# Redesigning an antibody Fv against the Microcin-D immunity protein

## The starting design

The target was the Microcin-D immunity protein from Gammaproteobacteria; proteins of this kind protect a toxin-producing bacterium from its own toxin. The binder was an antibody Fv made of a heavy-chain domain (VH) and a light-chain domain (VL). Every structure and every outcome below was computed, not measured, so each statement about binding is a prediction.

Target sequence: MSKKLIDFARNFIASNIDADEFADPYIAMWKAERNARQLTIDGPDVDEASSSLFCLADSYNPDVRREEYELDDNALRTGVKATLEKFNLLHNV

Starting design: VH: QVQLQQPGAELVKPGASVKLSCKASGYTFTDYVIHWVKQRPGRGLEWIGRIYPYPEYPAYNEKFKSKATLTVDKPSSTAYMALSSLTSADSAVYYCARRVYEDGYSYFYWGQGTTLTVSS VL: QAVVTQESALTTSPGETVTLTCRSSTGAAINAERVNWVQEKPDHLFTGLIGGNGKRVPGVPARFSGSLIGDKAALTITGGQTEDEAIYFCALRFSKLWVFGGGTKLTVL

Predicted structure:
């Protein structure tokens, strides 16, 4: 269920885990939900949010020589927070 | 106060399996990653792997994938590491450690370790 | 497979400054965000000293500082004390895993 992906992203923006601990597991779990056809179960907004978070996580590169389009920890965290805000997913309601 | 409680010692026979425990208290168990580290006498530290209690997602050092299995029990706030097909090379001190991330800084908060002895 | 190399042992005296170093066997540039320093005292007492970006863990004395020197991470103890006698590990994170150095035994005489 995509709720787990959103909860994991909330934990990251709360700074309980860092970008290295967030990015790869998020990508793997998102792909697992996609392959199991579970991304749409929680509705179109959650589906779009979780897919937008996947694109952000996929753009993360911890190497200081990262390309200009790639994200460091702070940029990833900022983008994840902005995405959750856009879809009203910052907090459980 | 944060605590990671591990049993002090385990004695097991070669070929057996063991399940080492790490009971967490003083924080929200599901919010933080638990790491496992091996220390052999006279040898440094080896990172075994980590587990996210929620969602439950283990990751392993490739060297330990066939040896270790990481799980959690969320209701008891306990992380587990199962070690299989034990040999004398598995005799070591095994630590659980929590990653702590505060205001852009991250560090390990360590348990006391479990001394595993594999002997006939 | 990267190996993290540290001095095996160093000796210092109370009041002196000592620097411990840590490097990757590949010579790769070290990202300061991904360096940690850990102290082991007797009876397997592990305490974090320096987190990412050379920041001291809360409660660690100001005499401990972390930095980068060339291709090495460095832990400097300015005005060392007898209680600083311990084993010091650096840990470097490489993408998905942590690699610890072999540890430096610091003796304070």
């Amino acid at each position: 269920m995509s709720k787990k992906l959103i909860d994991f992203a909330r934990n990251f923006i709360a700074s309980n885990i860092d970008a290295d601990e967030f990015a790869d597991p998020y990508i793997a779990m998102w792909k697992a939900e996609r392959n199991a056809r579970q991304l749409t179960i929680d509705g179109p907004d959650v589906d779009e949010a979780s897919s937008s978070l996947f694109c952000l996580a996929d753009s993360y590169n911890p190497d200081v020589r990262r390309e200009e389009y790639e994200l460091d920890d702070n940029a990833l965290r900022t983008g994840v927070k902005a995405t959750l805000e856009k879809f009203n997913l910052l907090h459980n309601v | 106060q944060v605590q990671l409680q591990q049993p002090g010692a385990e004695l097991v026979k070669p070929g057996a399996s063991v399940k080492l425990s790490c009971k967490a208290s003083g924080y929200t168990f599901t919010d933080y990653v638990i790491h496992w580290v091996k220390q052999r006498p006279g040898r440094g530290l080896e990172w075994i792997g980590r587990i996210y209690p929620y969602p439950e997602y283990p990751a392993y050092n490739e060297k330990f994938k066939s040896k270790a299995t990481l799980t959690v029990d969320k209701p008891s706030s306990t992380a587990y590491m199962a070690l299989s097909s034990l040999t004398s090379a598995d005799s070591a001190v095994y630590y659980c450690a929590r990653r702590v991330y505060e205001d852009g800084y991250s560090y390990f908060y360590w348990g006391q370790g479990t001394t595993l002895t594999v002997s006939s | 497979q990267a190996v993290v190399t540290q001095e095996s042992a160093l000796t210092t005296s109370p009041g002196e400054t000592v620097t411990l170093t840590c490097r990757s066997s590949t010579g790769a540039a070290i990202n300061a965000e991904r360096v940690n320093w850990v102290q082991e005292k007797p009876d397997h007492l592990f305490t974090g000293l320096i987190g990412g970006n050379g920041k001291r863990v809360p409660g660690v004395p100001a005499r401990f500082s972390g930095s980068l020197i060339g291709d090495k991470a460095a832990l400097t103890i300015t005005g060392g004390q007898t209680e600083d006698e311990a084993i010091y590990f650096c840990a470097l994170r490489f993408s998905k895993l942590w690699v610890f150095g072999g540890g430096t035994k610091l003796t304070v005489l």

Residues are numbered sequentially along each chain. In the modelled complex, VH covered most of the site. Tyr52, Tyr54, Pro55 and Tyr57 of CDR-H2 lay across target helices, meeting Lys4, Asp7, Phe8, Glu21, Pro25, Ala28 and Met29. In CDR-H1, Asp31 and Tyr32 met the target's Asn11 and Asn16. In CDR-H3, Arg99 formed salt bridges with Asp18 and Glu21, while Tyr101 contacted Ser15, Ile17, Asp18 and Arg77. VL added two arginines, Arg34 and Arg93, paired with the target's Asp20 and Asp18, and Asn31, which hydrogen-bonded to the backbone of Pro62.

Each trial altered the best design so far, called the parent.

## Trial 1: VL R34N

The mutation R34N replaced a CDR-L1 arginine that formed a salt bridge with the target's Asp20 and rested against Pro62. It is predicted to be strongly deleterious. The variant gave no reliable pose, so its new contacts cannot be read. A likely reason is charge: asparagine is shorter and neutral, and cannot form a salt bridge with Asp20. The parent was kept.

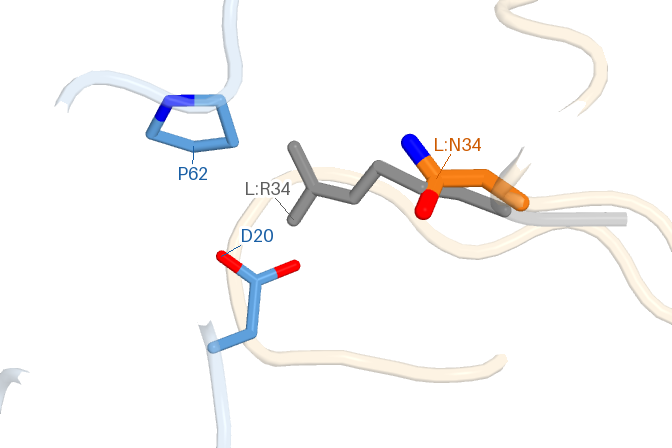
VL R34N, with the old side chain in gray, the new one in orange and the target's Asp20 and Pro62 in blue. Each close-up shows one of several predicted models, with close polar atoms joined by dashes; the description keeps to bonds found in a majority of the models.

## Trial 2: VH D31S and D103E

Two mutations were made together. Asp31, in CDR-H1, hydrogen-bonded through its backbone to the target's Asn11 and lay against Asn16. Asp103, in CDR-H3, had no steady target contact. The pair is predicted to boost binding, and it became the new parent. Ser31 kept both contacts and Glu103 made none, so the contacts don't explain the gain. Removing a negative charge at position 31, near a target surface rich in acids, may have helped, but the trial does not separate the two mutations.

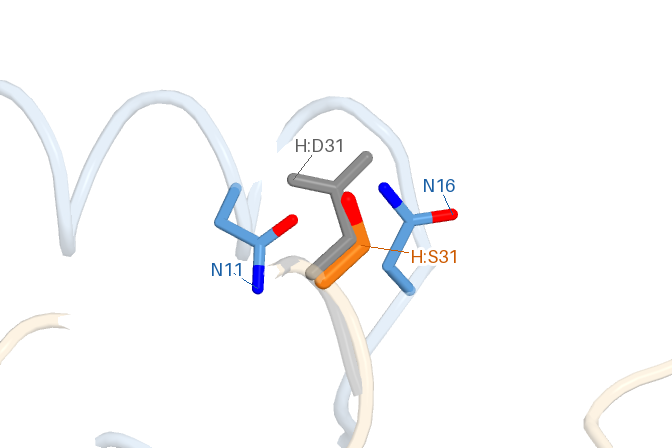
VH D31S beside the target's Asn11 and Asn16.

## Trial 3: VL K96R

Lys96, in CDR-L3, made only slight contact with the target's Asp24. K96R kept the positive charge on a different side chain. By the score, the variant was level with the parent, which stayed in place. Yet Arg96 lay firmly against Asp24 and formed a salt bridge with it. The modelled contact looked richer without any predicted benefit, perhaps because a salt bridge at an exposed edge can cost about as much as it returns.

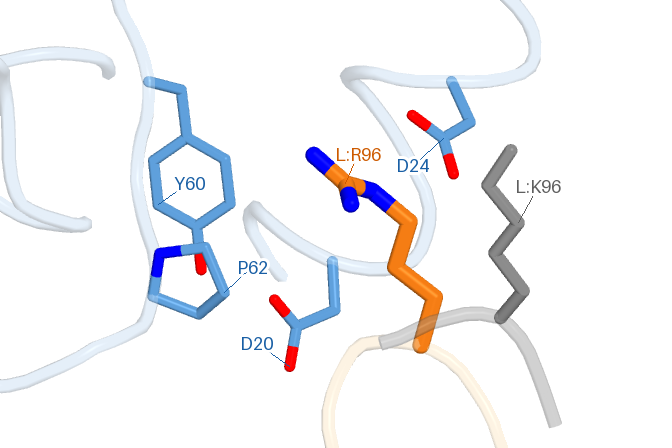
VL K96R near the target's Asp20, Asp24, Tyr60 and Pro62.

## Trial 4: VH V33Q

Val33, in CDR-H1, was a small, greasy side chain lightly touching the target's Ile17 and Glu21. V33Q put a longer, polar amide there. The modelled interface deteriorates badly, to the point that no dependable pose emerged, and the parent was retained. Glutamine's polarity probably suited this buried-looking spot poorly.

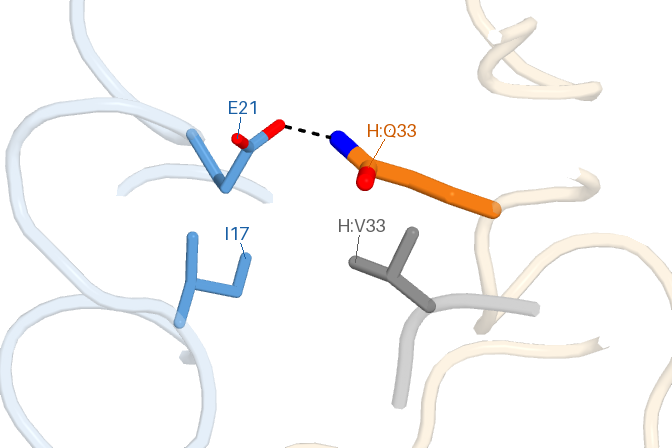
VH V33Q beside the target's Ile17 and Glu21.

## Trial 5: VH G104P

Gly104 sat in CDR-H3 without steady target contact, and G104P exchanged the most flexible residue for the most rigid. The variant is superior by the score and became the new parent. Pro104 did not touch the target either, so any benefit must be indirect; one possibility is that proline steadied the loop that carries Arg99 and Tyr101.

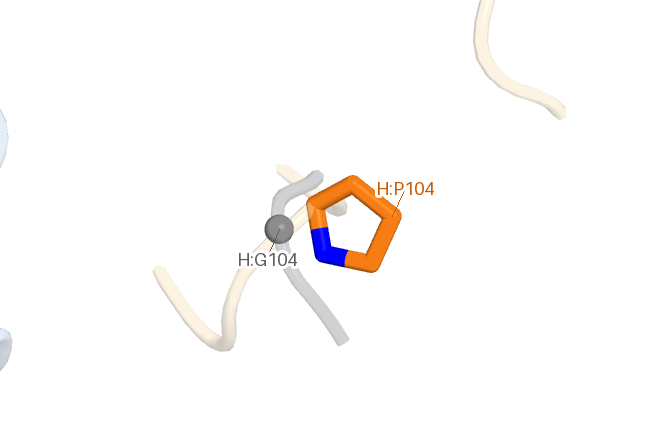
VH G104P, where no target residue is close enough to be drawn.

## Trial 6: VH P55A

Pro55, in CDR-H2, rested against the target's Lys4, Phe8 and Met29. P55A trimmed its ring to a single methyl group. This is predicted to diminish binding greatly, and the parent stood. Ala55 reached only Met29. Nearby, VH Tyr52 lost its contacts with Glu21 and Pro25 and gained a hydrogen bond to Asn11. In VL, Arg34 gained a hydrogen bond to Tyr60 and Lys96 a salt bridge with Asp24, but these did not compensate. The smaller side chain probably left too little nonpolar surface against Phe8.

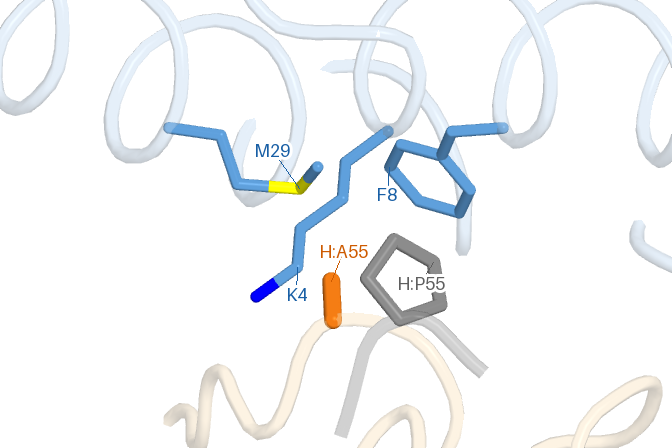
VH P55A beside the target's Lys4, Phe8 and Met29.

## Trial 7: VH E102G and VL S95N

Glu102, in CDR-H3, had no steady target contact, and Ser95, in CDR-L3, only grazed Asp24. E102G and S95N were made together. The variant is inferior by the score, so the parent remained. Neither new residue held a steady contact. VL Arg93 exchanged a hydrogen bond to the backbone of Asp20 for a salt bridge with Asp18, VL Lys96 gained a salt bridge with Asp24, and VH Tyr57 gained contact with Ala28. These changes don't explain the loss, and neither mutation can be singled out.

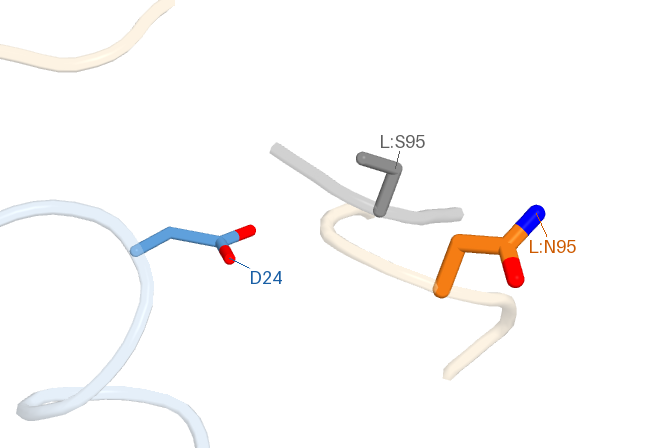
VL S95N near the target's Asp24.

## Trial 8: VH Y52H

Tyr52, in CDR-H2, lay against the target's Phe8, Glu21 and Pro25, and its side chain hydrogen-bonded to the backbone of Glu21. Y52H substituted a smaller, more polar aromatic ring. The mutation is predicted to be beneficial, and the variant became the new parent. His52 kept Phe8, Glu21 and the hydrogen bond, and gave up Pro25 for Ile17; Tyr57 gained Ala28. Histidine's smaller ring may simply have fitted better while remaining aromatic and able to hydrogen-bond.

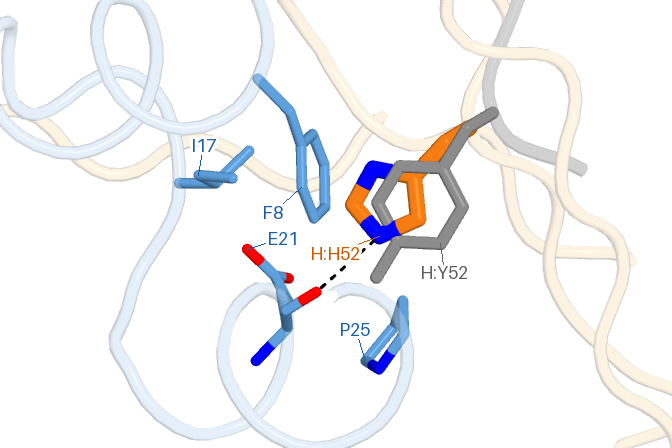
VH Y52H among the target's Phe8, Ile17, Glu21 and Pro25.

## Trial 9: VH V33L

Val33 now lay against the target's Glu21. V33L lengthened it slightly but kept it aliphatic. The change is predicted to be neutral, and the parent was not replaced. Leu33 made the same contact with Glu21, consistent with a position that accepts a modest increase in nonpolar size.

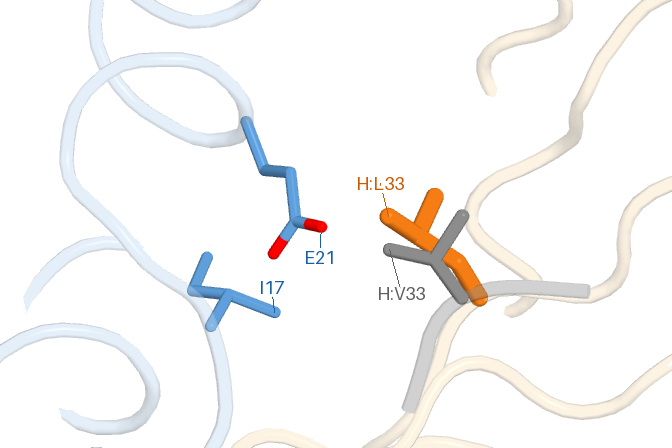
VH V33L beside the target's Ile17 and Glu21.

## Trial 10: VH P55K

Pro55 still contacted Lys4, Phe8 and Met29 of the target. P55K introduced a long, positively charged chain. Binding is predicted to suffer severely; no trustworthy pose was obtained, and the parent was kept. A charge set among Phe8 and Met29, and close to the like-charged Lys4, is a probable cause.

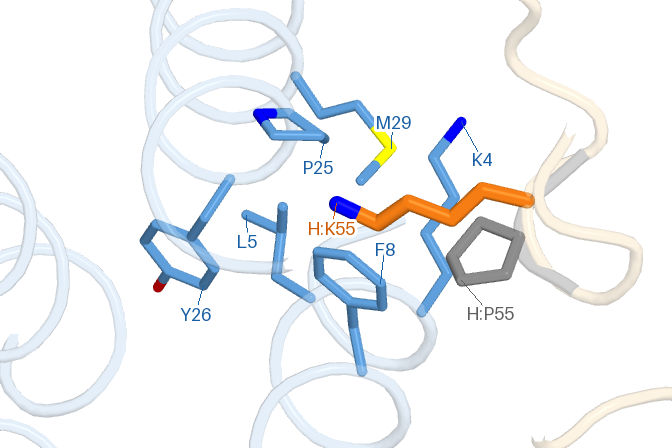
VH P55K, laid onto the earlier design's pose, with the target's Lys4, Leu5, Phe8, Pro25, Tyr26 and Met29.

## Trial 11: VH Y57P and VL R93T

Tyr57, in CDR-H2, lay against the target's Pro25, Ala28 and Met29. Arg93, in CDR-L3, formed salt bridges with Asp18 and Asp20. Y57P and R93T altered both at once. The combination is predicted to be deleterious, leaving the parent in place. Pro57 had no steady contact, and Thr93 only brushed Asp20. Elsewhere, VH Tyr54 lost its hydrogen bond to Asp7, VH Arg99 its salt bridge with Glu21, and VL Arg34 its contact with Pro62. New contacts from VH His35 and Arg50 to Glu21 and Asp20 did not make up for this. Lost aromatic surface and lost charge are both plausible causes, and the trial cannot apportion them.

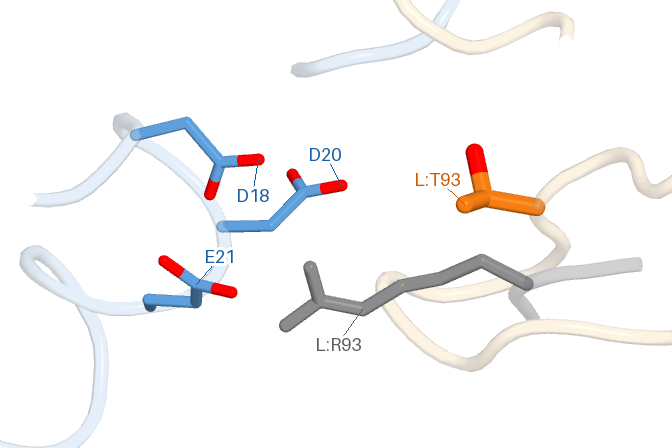
VL R93T near the target's Asp18, Asp20 and Glu21.

## Trial 12: VH R50P and Y101W

Arg50, in CDR-H2, barely reached the target's Asp20 and Pro25. Tyr101, in CDR-H3, contacted Ser15, Asn16, Ile17, Asp18 and Arg77, with a hydrogen bond to Arg77. R50P and Y101W together are predicted to be neutral, and the parent carried on. Pro50 had no steady contact. Trp101 lost Asn16 and the hydrogen bond but kept the rest, as might be expected of another large aromatic. Opposing effects could still be hidden in the pair.

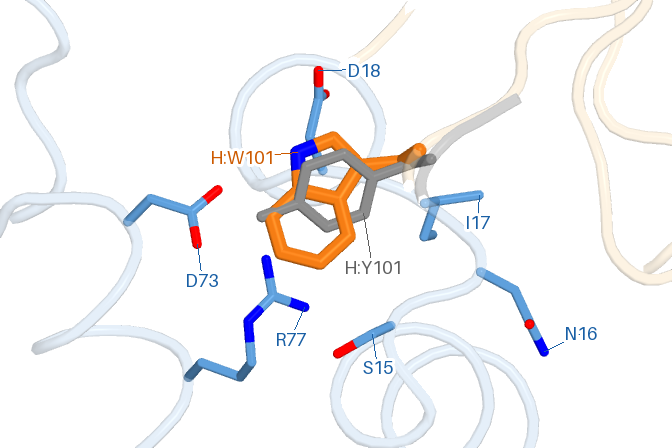
VH Y101W among the target's Ser15, Asn16, Ile17, Asp18, Asp73 and Arg77.

## Trial 13: VH Y101L

Y101L, made alone, removed both the aromatic ring and the hydroxyl that Tyr101 offered to the same five target residues. By the score, little separated variant from parent, and the parent stayed. Leu101 touched only Ile17 and Asp18. Nonpolar contact with Ile17 may be enough here, with the hydrogen bond to Arg77 adding little.

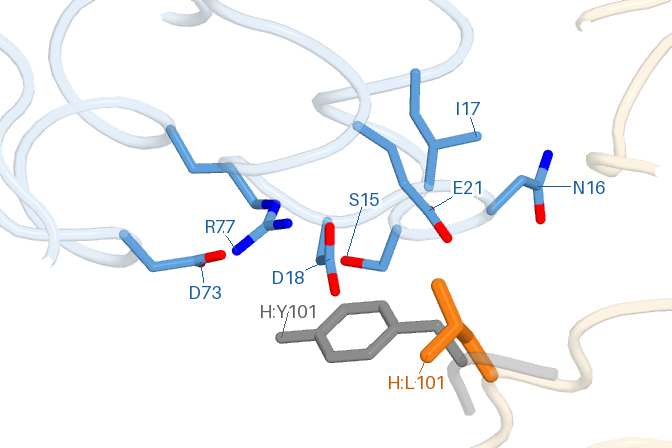
VH Y101L near the target's Ser15, Asn16, Ile17, Asp18, Glu21, Asp73 and Arg77.

## Trial 14: VH Y54W

Tyr54, in CDR-H2, lay against the target's Lys4 and Asp7 and hydrogen-bonded to Asp7. Y54W enlarged the ring and removed the hydroxyl. The modelled interface deteriorates markedly, and the parent was retained. Trp54 kept Lys4 and Asp7 and added Phe8, but the hydrogen bond was gone and Tyr57 lost Met29. The missing hydroxyl and the extra bulk are the likely reasons.

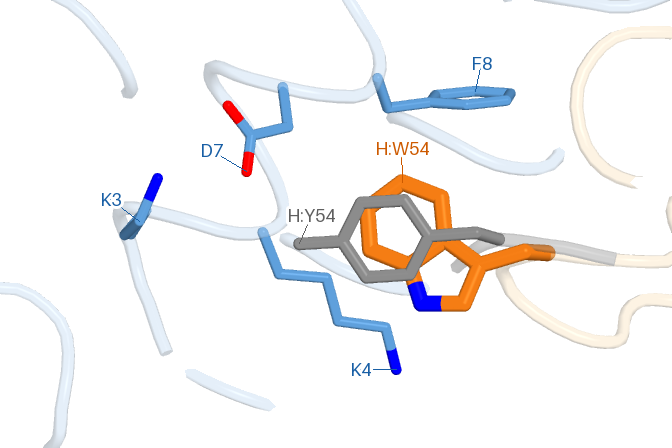
VH Y54W beside the target's Lys3, Lys4, Asp7 and Phe8.

## Trial 15: VH H35F and Y101D

His35, in CDR-H1, just touched the target's Glu21, while Tyr101 made its usual broad contact. H35F and Y101D were combined. The pair is predicted to be heavily deleterious, and the parent was kept. The whole pose shifted: Phe35 still only touched Glu21, Asp101 met nothing, Tyr54 lost Asp7, and Tyr57 lost Met29. A negative charge brought near the target's Asp18 may have been repelled, though the part played by H35F is unknown.

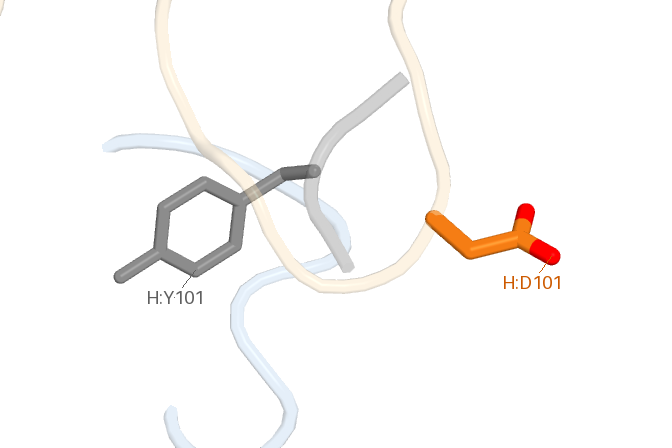
VH Y101D, with the old binder laid onto the new pose and no target residue close enough to be drawn.

## Trial 16: VH S31A

Ser31 hydrogen-bonded through its backbone to the target's Asn11 and lay against Asn16. S31A removed only the hydroxyl. The result is predicted to be neutral, so the parent did not change. Ala31 kept both contacts, and VL Asn31 gained one with Val64. The serine hydroxyl therefore seems dispensable, as expected where the backbone makes the hydrogen bond.

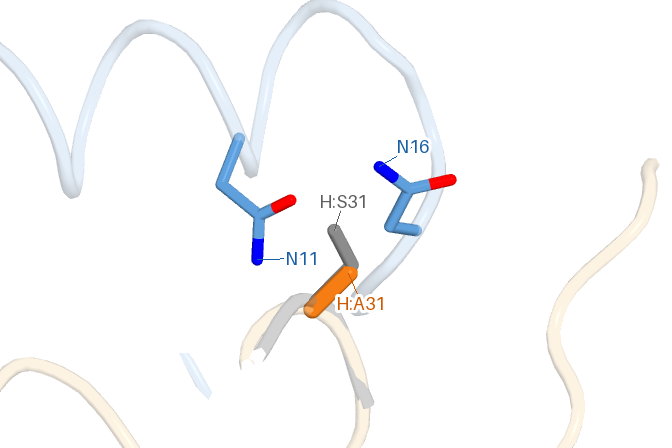
VH S31A beside the target's Asn11 and Asn16.

## Trial 17: VH V33K

V33K placed a long, positively charged chain where Val33 lay against the target's Glu21. Despite that acidic neighbor, binding is predicted to fall sharply. No reliable pose was found, and the parent stood. The cost of putting a charge in a largely nonpolar spot probably outweighed any attraction to Glu21.

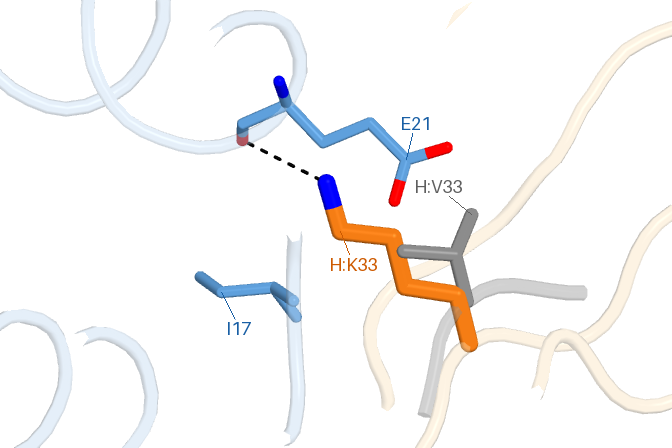
VH V33K beside the target's Ile17 and Glu21.

## The final design

The best design was the parent from Trial 8, carrying D31S, Y52H, D103E and G104P, all in VH. It is predicted to be far superior to the starting design.

Final design: VH: QVQLQQPGAELVKPGASVKLSCKASGYTFTSYVIHWVKQRPGRGLEWIGRIHPYPEYPAYNEKFKSKATLTVDKPSSTAYMALSSLTSADSAVYYCARRVYEEPYSYFYWGQGTTLTVSS VL: QAVVTQESALTTSPGETVTLTCRSSTGAAINAERVNWVQEKPDHLFTGLIGGNGKRVPGVPARFSGSLIGDKAALTITGGQTEDEAIYFCALRFSKLWVFGGGTKLTVL

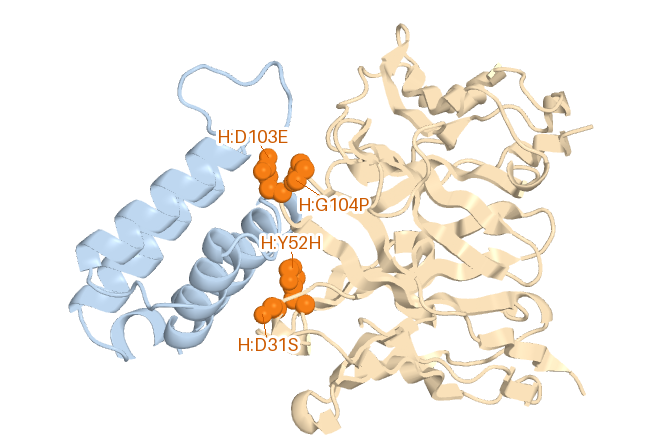
The whole final complex, with the target in pale blue, the binder in pale orange and the side chains that differ from the start as orange spheres.

## What this target wants from a binder

The predictions favor a CDR-H2 shaped to the target's helices. Position 55 needs proline's compact nonpolar surface against Phe8 and Met29; both alanine and lysine were far worse. Position 54 needs tyrosine, which pairs with Asp7, and tryptophan was no substitute. At position 52, histidine was preferred to tyrosine. Tyr57 probably matters too, but it was changed only alongside VL Arg93.

In CDR-H1, position 33 should stay aliphatic: valine and leucine scored alike, while glutamine and lysine failed. Position 31 works through its backbone, and a small uncharged side chain suffices. In CDR-H3, position 101 accepted leucine and, in a pair, tryptophan; aspartate is best avoided, though it was tried only with H35F. Proline at position 104 was favored without touching the target.

The target's acidic patch calls for positive charge from VL. Arg34, opposite Asp20, looks essential, and Arg93 is probably useful. More charge is not automatically better, however: a new salt bridge to Asp24 brought no predicted gain. Above all, the predictions advise against placing charged or polar side chains among the nonpolar contacts, and against judging a mutation by its number of contacts alone.